# Side-chain edits to a minibinder against the toxin YafO

The target was the toxin YafO from Pasteurellaceae, possibly a single domain of the full protein. The site was a largely nonpolar and aromatic surface, formed by loops together with parts of helices and strands.

Target sequence: MPAKFTFLPILTNIPYIDRLAVGLALHHDTGKYPDFLGHSGGFEQNAKASDSQLHKIHIALYQNDWTLRTWQKRSGYTRTCDNFVIYVRHFFFDDCFQIIDILTPDAHKTLDSRISHYIELAEQFHALNQQEMSVIDFYTSSHQISKTITLTR

Starting binder sequence: MTLKEAAKALLEEYKKAGLPPERIFFAQIAIYLTLKRKFPGKTYKEIGEMIEEVLEENPELKEYYGQ

Predicted complex (target, then binder):
């Protein structure tokens, strides 16, 4: 099923948050990587975070990120940097995802201190029922924004 | 330092860097996140309004901000 992405209301006024949502939907639907996204993963070393369906993926944000040896000229599967998008997949509506944070800078150092908060946010998303989910504006890979996103391997 | 002063300084820093046009979109995200960290009592809406004010007063910066 096509992935549907929304984001926490607090993130609404971040510019291009809708482009990030469409980029994530493209990544999930195609397995390819928008040129601004990199290596993805779960929280396999934290059972509560993993059970809460939390996911993370690298994102290039700052000028230096694009020129890192771990990023430049790399496939999406291998690109890394020190920023994450944190998002959650709904337990029951498993095509529905929510962006909950853009963790930066020093994401690898700071992640562990944030995990309990991210689990709380994930549980709030899981608590939404079908009626509550039905009024959420979701973005998909079919959105017109997708025409502006360069996919890479 | 005020939000306005920080916003102008950060925009001028990005002008000096000369990012390719295709990466300017993420410069905007990075600017918002940096300002939010420095001024946690401000909303992203207030940050965006201040950036627009700085750009109106300094139109030469618009090219480097993706406008």
């Amino acid at each position: 099923m096509p992935a549907k992405f929304t984001f926490l209301p607090i993130l609404t006024n971040i510019p291009y948050i809708d482009r990030l949502a469409v980029g994530l939907a493209l990544h999930h639907d195609t397995g390819k990587y928008p040129d601004f996204l990199g290596h993805s993963g779960g929280f396999e070393q934290n059972a509560k975070a993993s059970d809460s369906q939390l996911h993370k993926i690298h994102i290039a944000l700052y000028q230096n990120d694009w020129t890192l040896r771990t990023w430049q000229k790399r496939s999406g599967y291998t690109r890394t940097c020190d920023n994450f998008v944190i998002y959650v997949r709904h337990f029951f509506f498993d095509d529905c995802f929510q962006i909950i944070d853009i963790l930066t800078p020093d994401a690898h150092k700071t992640l562990d201190s944030r995990i309990s908060h991210y689990i709380e946010l994930a549980e709030q998303f899981h608590a939404l029922n079908q009626q509550e989910m039905s009024v959420i504006d979701f973005y998909t890979s079919s959105h017109q924004i997708s025409k502006t996103i360069t996919l890479t391997r | 330092m005020t939000l306005k002063e920080a916003a102008k300084a950060l925009l001028e820093e990005y002008k000096k860097a000369g990012l390719p046009p295709e990466r300017i979109f993420f410069a905007q995200i990075a600017i918002y996140l940096t300002l939010k960290r420095k001024f946690p009592g401000k909303t992203y809406k207030e940050i965006g309004e201040m950036i627009e004010e700085v750009l109106e007063e300094n139109p030469e910066l618009k090219e480097y901000y993706g406008q």

The 67-residue binder met this surface mainly through its second helix. Each mutant carried one edit and was compared with the current lead, initially the starting design. All structures and changes in binding were computed, not measured.

## The rim near target N13

The first mutant carried K45E, in helix 3 of the binder, where the lysine had only grazed target N13. The edit can be thought of as a predicted downgrade to binding. No reliable bound arrangement emerged. Reversing the charge may have been unfavorable, but so faint a contact does not explain the result.

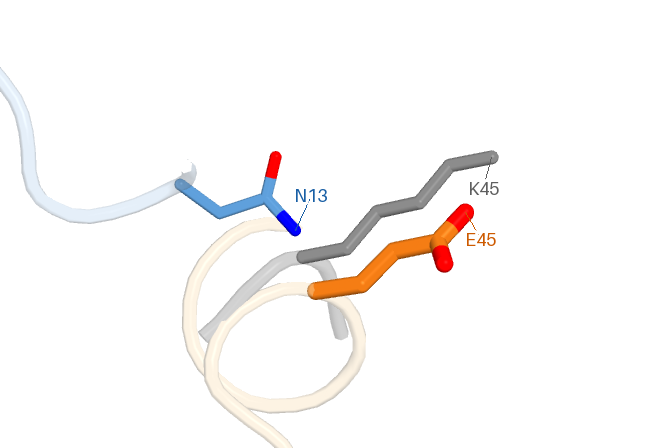
Binder edit K45E beside target N13, with the old side chain in gray, the new one in orange and target residues in blue. Here and below, any dashes link polar atoms that lie close in one sampled model; the discussion ignores those that don't recur across predictions.

K36R altered a helix 2 lysine that had no lasting contact with YafO. Its predicted effect on the target was a probable wash. The arginine made no lasting contact either, and binder I29 lost touch with target Y16. Exchanging positive side chains away from the target apparently mattered little.

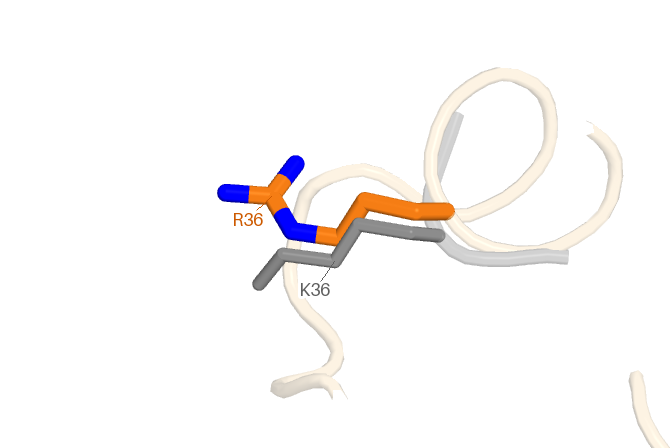
Binder edit K36R, with no target residue near enough to be drawn.

## Helix 2 across the nonpolar surface

A30G removed the methyl group that had rested against target L61 and Y62. The takeaway was that predicted binding deteriorated. The mutant could not be placed on the target with confidence. Glycine probably both gave up a close nonpolar contact and loosened the helix.

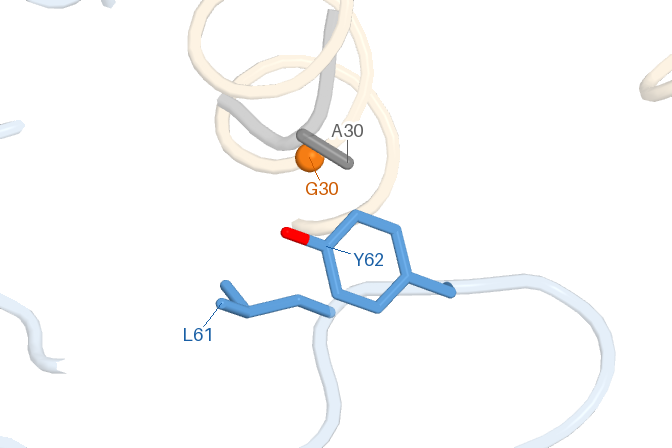
Binder edit A30G with target L61 and Y62.

A30M put a long, flexible side chain in place of the same alanine, facing target L61 and Y62. This edit amounted to a downgrade in predicted binding, again without a dependable model of the complex. Taken with the glycine mutant, it suggested a space that suited a methyl group and little more.

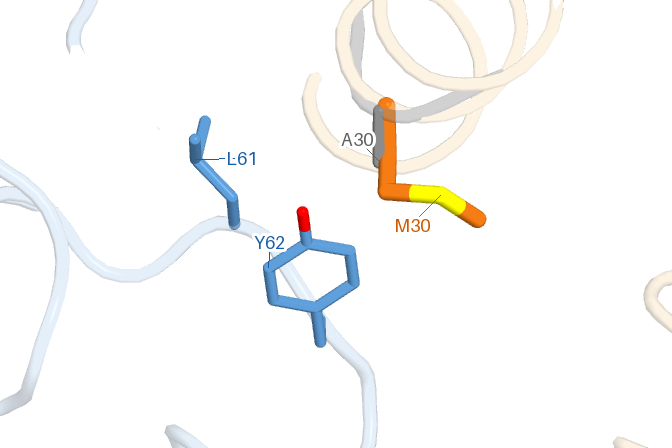
Binder edit A30M with target L61 and Y62.

Y32M replaced a binder ring that lay against target P15. On the target, the calculation indicated a probable wash. Methionine kept the proline contact. Binder Q28 gained a hydrogen bond to target Y16, while the contact with target N13 passed from binder Y44 to K45. Covering the proline seemed to need only a nonpolar surface, aromatic or otherwise.

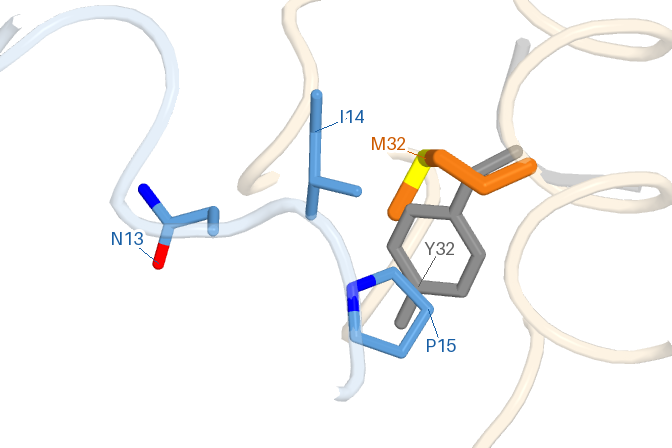
Binder edit Y32M with target N13, I14 and P15.

F26D introduced an acid where the binder's phenylalanine had sat against target F36 and W66. The result was that modelled binding deteriorated, and no trustworthy bound structure was obtained. A carboxylate between these aromatic groups would probably have to shed water with little compensation.

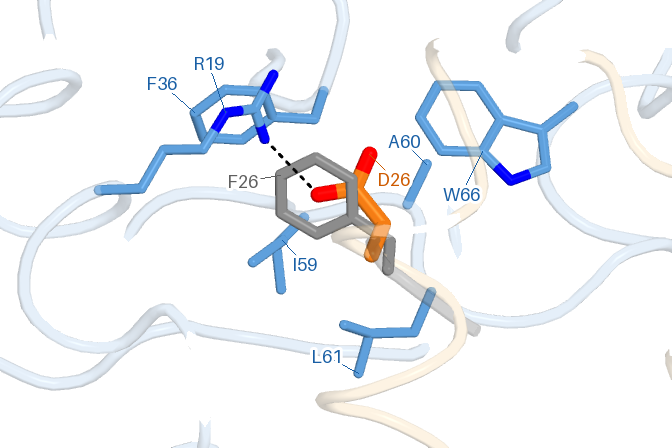
Binder edit F26D with target residues including F36, L61 and W66.

F26L exchanged that phenylalanine, the partner of target F36 and W66, for a smaller aliphatic residue. The edit was a large predicted upgrade to binding, and this mutant became the current lead. Leucine kept both contacts. Binder Y14 now reached target Y62 and binder F25 reached target F36, although binder Q28 left target P15. The position evidently favored a nonpolar group, and a less bulky one may have let the neighboring residues settle closer.

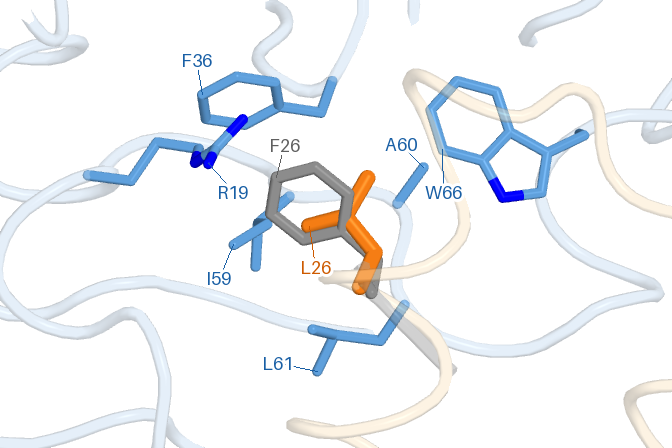
Binder edit F26L with target residues including F36, L61 and W66.

## The start of helix 2 and the patch around target Y16

A27P, made with F26L in place, changed a binder alanine that just brushed target L61. On the target, the prediction was a probable impairment, and a large one. Proline brushed L61 in the same way, but binder Y14 lost target Y62, while binder Q67 picked up target Y16. Proline cannot donate a backbone hydrogen bond, so it probably distorted the main binding helix.

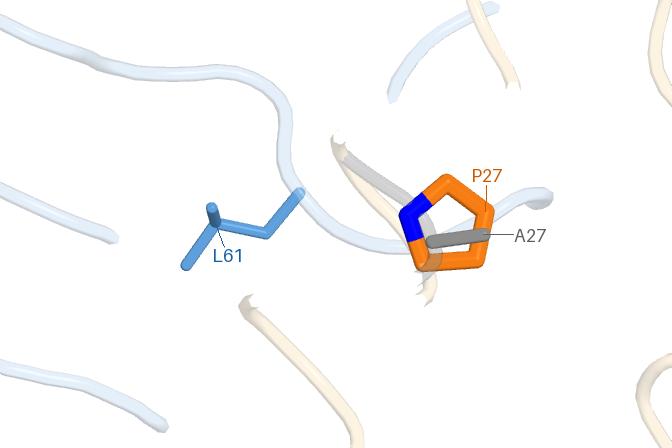
Binder edit A27P with target L61.

E22W replaced a binder glutamate that lay near the like charge of target D35. The takeaway was a deterioration in predicted binding. Tryptophan found no stable partner. Binder Y14, A17 and I29 lost target Y62, Q63 and Y16, respectively, while binder Q28 regained target P15. Any relief of repulsion was apparently outweighed, perhaps because glutamate suits the start of a helix better than an exposed indole does.

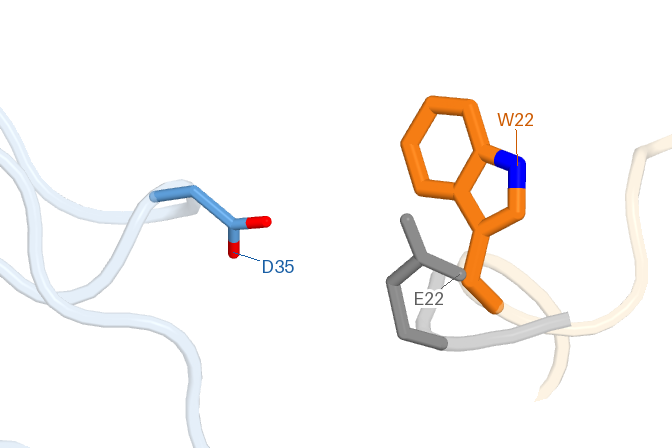
Binder edit E22W with target D35.

F25L shortened a binder side chain that had spanned target Y16, R19 and F36. This edit was best regarded as neutral for predicted binding, and it was not retained. Leucine held Y16 and R19 but fell short of F36, and binder I29 lost target Y16. A smaller nonpolar group seemed to cover enough of this patch.

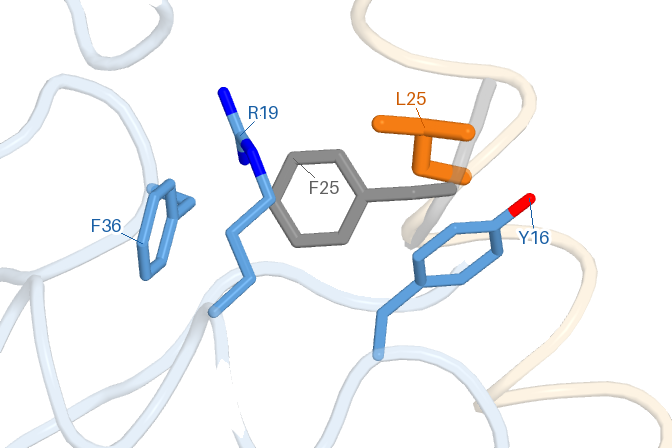
Binder edit F25L with target Y16, R19 and F36.

I29F enlarged a binder residue nestled among target I14, Y16 and L61. The modelled effect on the target was a probable, severe impairment. The ring kept those partners and also reached target I17, L20 and I102, and binder Q28 regained target P15. However, binder Y14 lost target Y62 and binder Y44 lost target N13. The ring may have wedged into the center at the expense of both flanks, so that touching more residues did not mean a better fit.

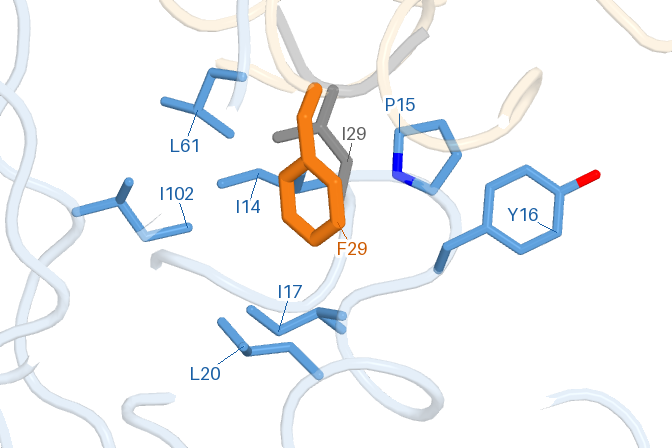
Binder edit I29F with target residues including I14, Y16, I17, L20, L61 and I102.

F25Y added a hydroxyl to the binder ring that contacted target Y16, R19 and F36. Here the outcome was that computed binding deteriorated. Tyrosine preserved those contacts and formed a hydrogen bond to R19. Binder Q28 regained target P15, but binder Y14 lost target Y62. Since phenylalanine and leucine had performed alike, the hydroxyl's extra length or polarity probably cost more than its hydrogen bond returned.

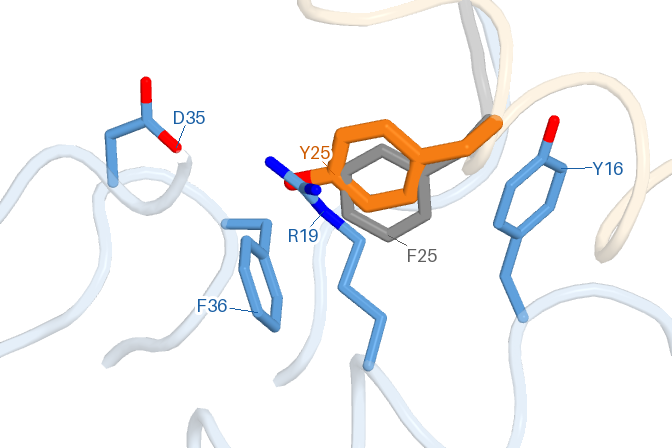
Binder edit F25Y with target Y16, R19, D35 and F36.

A27V placed a branched side chain where the binder's alanine had skimmed target L61. It counted as a predicted downgrade to binding. Valine made no persistent target contact. Binder Y14 and I29 lost target Y62 and Y16, respectively, while binder Q28 regained target P15. Valine and proline both suit helices less well than alanine, which suggested that this position mainly supported the binder's own shape.

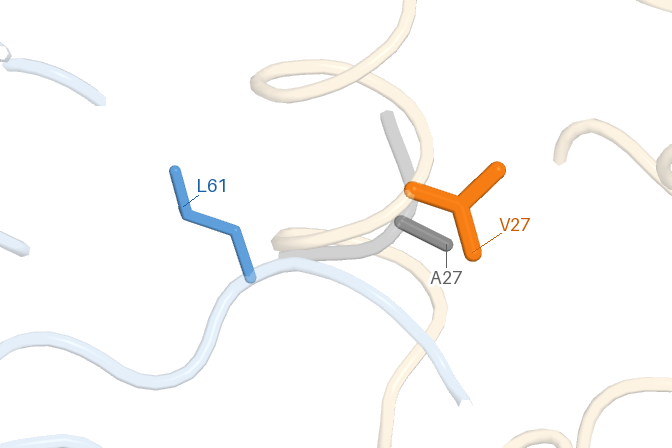
Binder edit A27V with target L61.

## The binder loop beside target L61 to W66

L19Y altered the loop between binder helices 1 and 2, where the leucine in the current lead made only marginal contact with target W66. On the target, the prediction was a probable improvement of large size, and this mutant became the current lead. Tyrosine hydrogen-bonded to the backbone of target L61 and Q63 and lay against Y62 and Q63, while binder A17 gave up its contact with Q63. The ring probably filled an underused space and held its hydroxyl against backbone groups, which offer more firmly positioned partners than a flexible side chain.

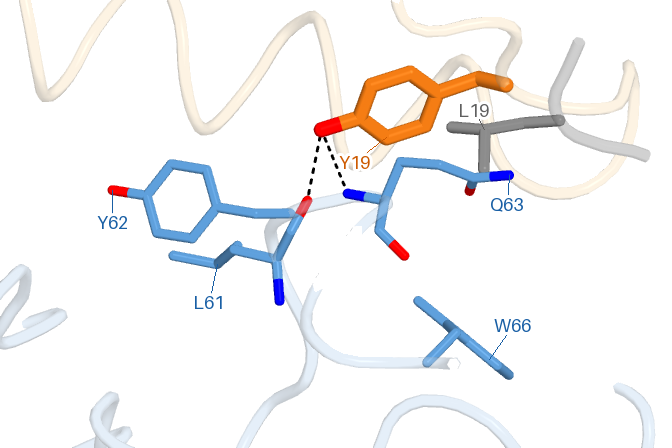
Binder edit L19Y with target L61, Y62, Q63 and W66.

## The surface from target N13 to T104

G48S was made with both F26L and L19Y present, at a helix 3 glycine that had no consistent target contact. The takeaway was that predicted binding held steady, and the current lead was kept. Serine only grazed target N13, probably too lightly to matter.

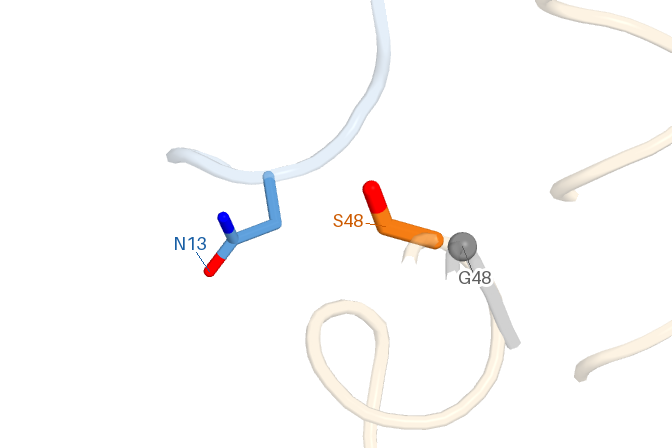
Binder edit G48S with target N13.

L33Y replaced a binder leucine that rested on target I102 and T104. The edit represented a large downgrade in predicted binding. Tyrosine kept both partners and added target I14. Binder Y14 and Y19 both lost target Y62, and the contact with target L61 passed from binder L26 to A30. Binder E22 and R23 came close to target D35, giving a like-charge pairing and a salt bridge, respectively. These widespread changes suggested that the larger ring had shifted the whole helix on the target.

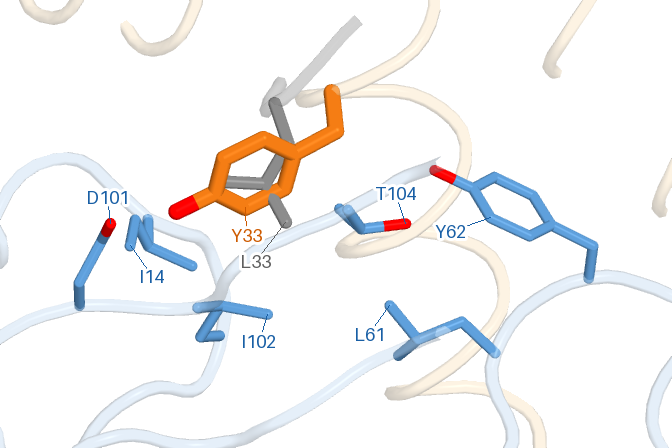
Binder edit L33Y with target residues including I14, L61, I102 and T104.

## What YafO wants from a binder

The best design combined F26L and L19Y. Its predicted binding was far better than that of the starting design, and its interface was modelled with confidence.

Final binder sequence: MTLKEAAKALLEEYKKAGYPPERIFLAQIAIYLTLKRKFPGKTYKEIGEMIEEVLEENPELKEYYGQ

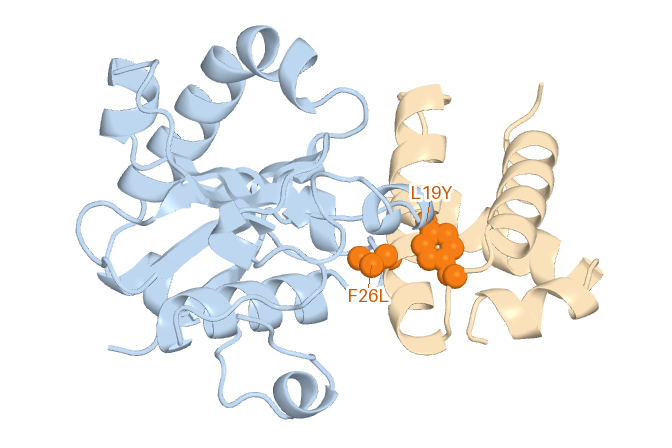
The whole final complex, with the target in pale blue, the binder in pale orange and the side chains that differ from the start as orange spheres.

The predictions favored a helix with nonpolar side chains of moderate size along its center. On the binder, these were L26 against target F36, L61 and W66; I29 against target I14, Y16 and L61; A30 against target Y62; and L33 against target I102 and T104. Binder position 25 accepted phenylalanine or leucine, and position 32 accepted tyrosine or methionine.

At the edge, the predictions favored tyrosine at binder position 19, bonded to the target backbone at L61 and Q63. Binder Y14 lay against target Y62, a contact lost in every poorer mutant made after F26L, although it was never tested directly. Binder R23, Q28, R37 and Y44 also contributed contacts but were not edited.

The predictions disfavored aromatic bulk at binder positions 29 and 33, an acid at 26 or 45, tyrosine at 25 and tryptophan at 22. They also disfavored glycine or methionine at 30 and poor helix formers at 27. Overall, they favored a close fit that kept both flanks seated over additional contacts made by one larger central residue.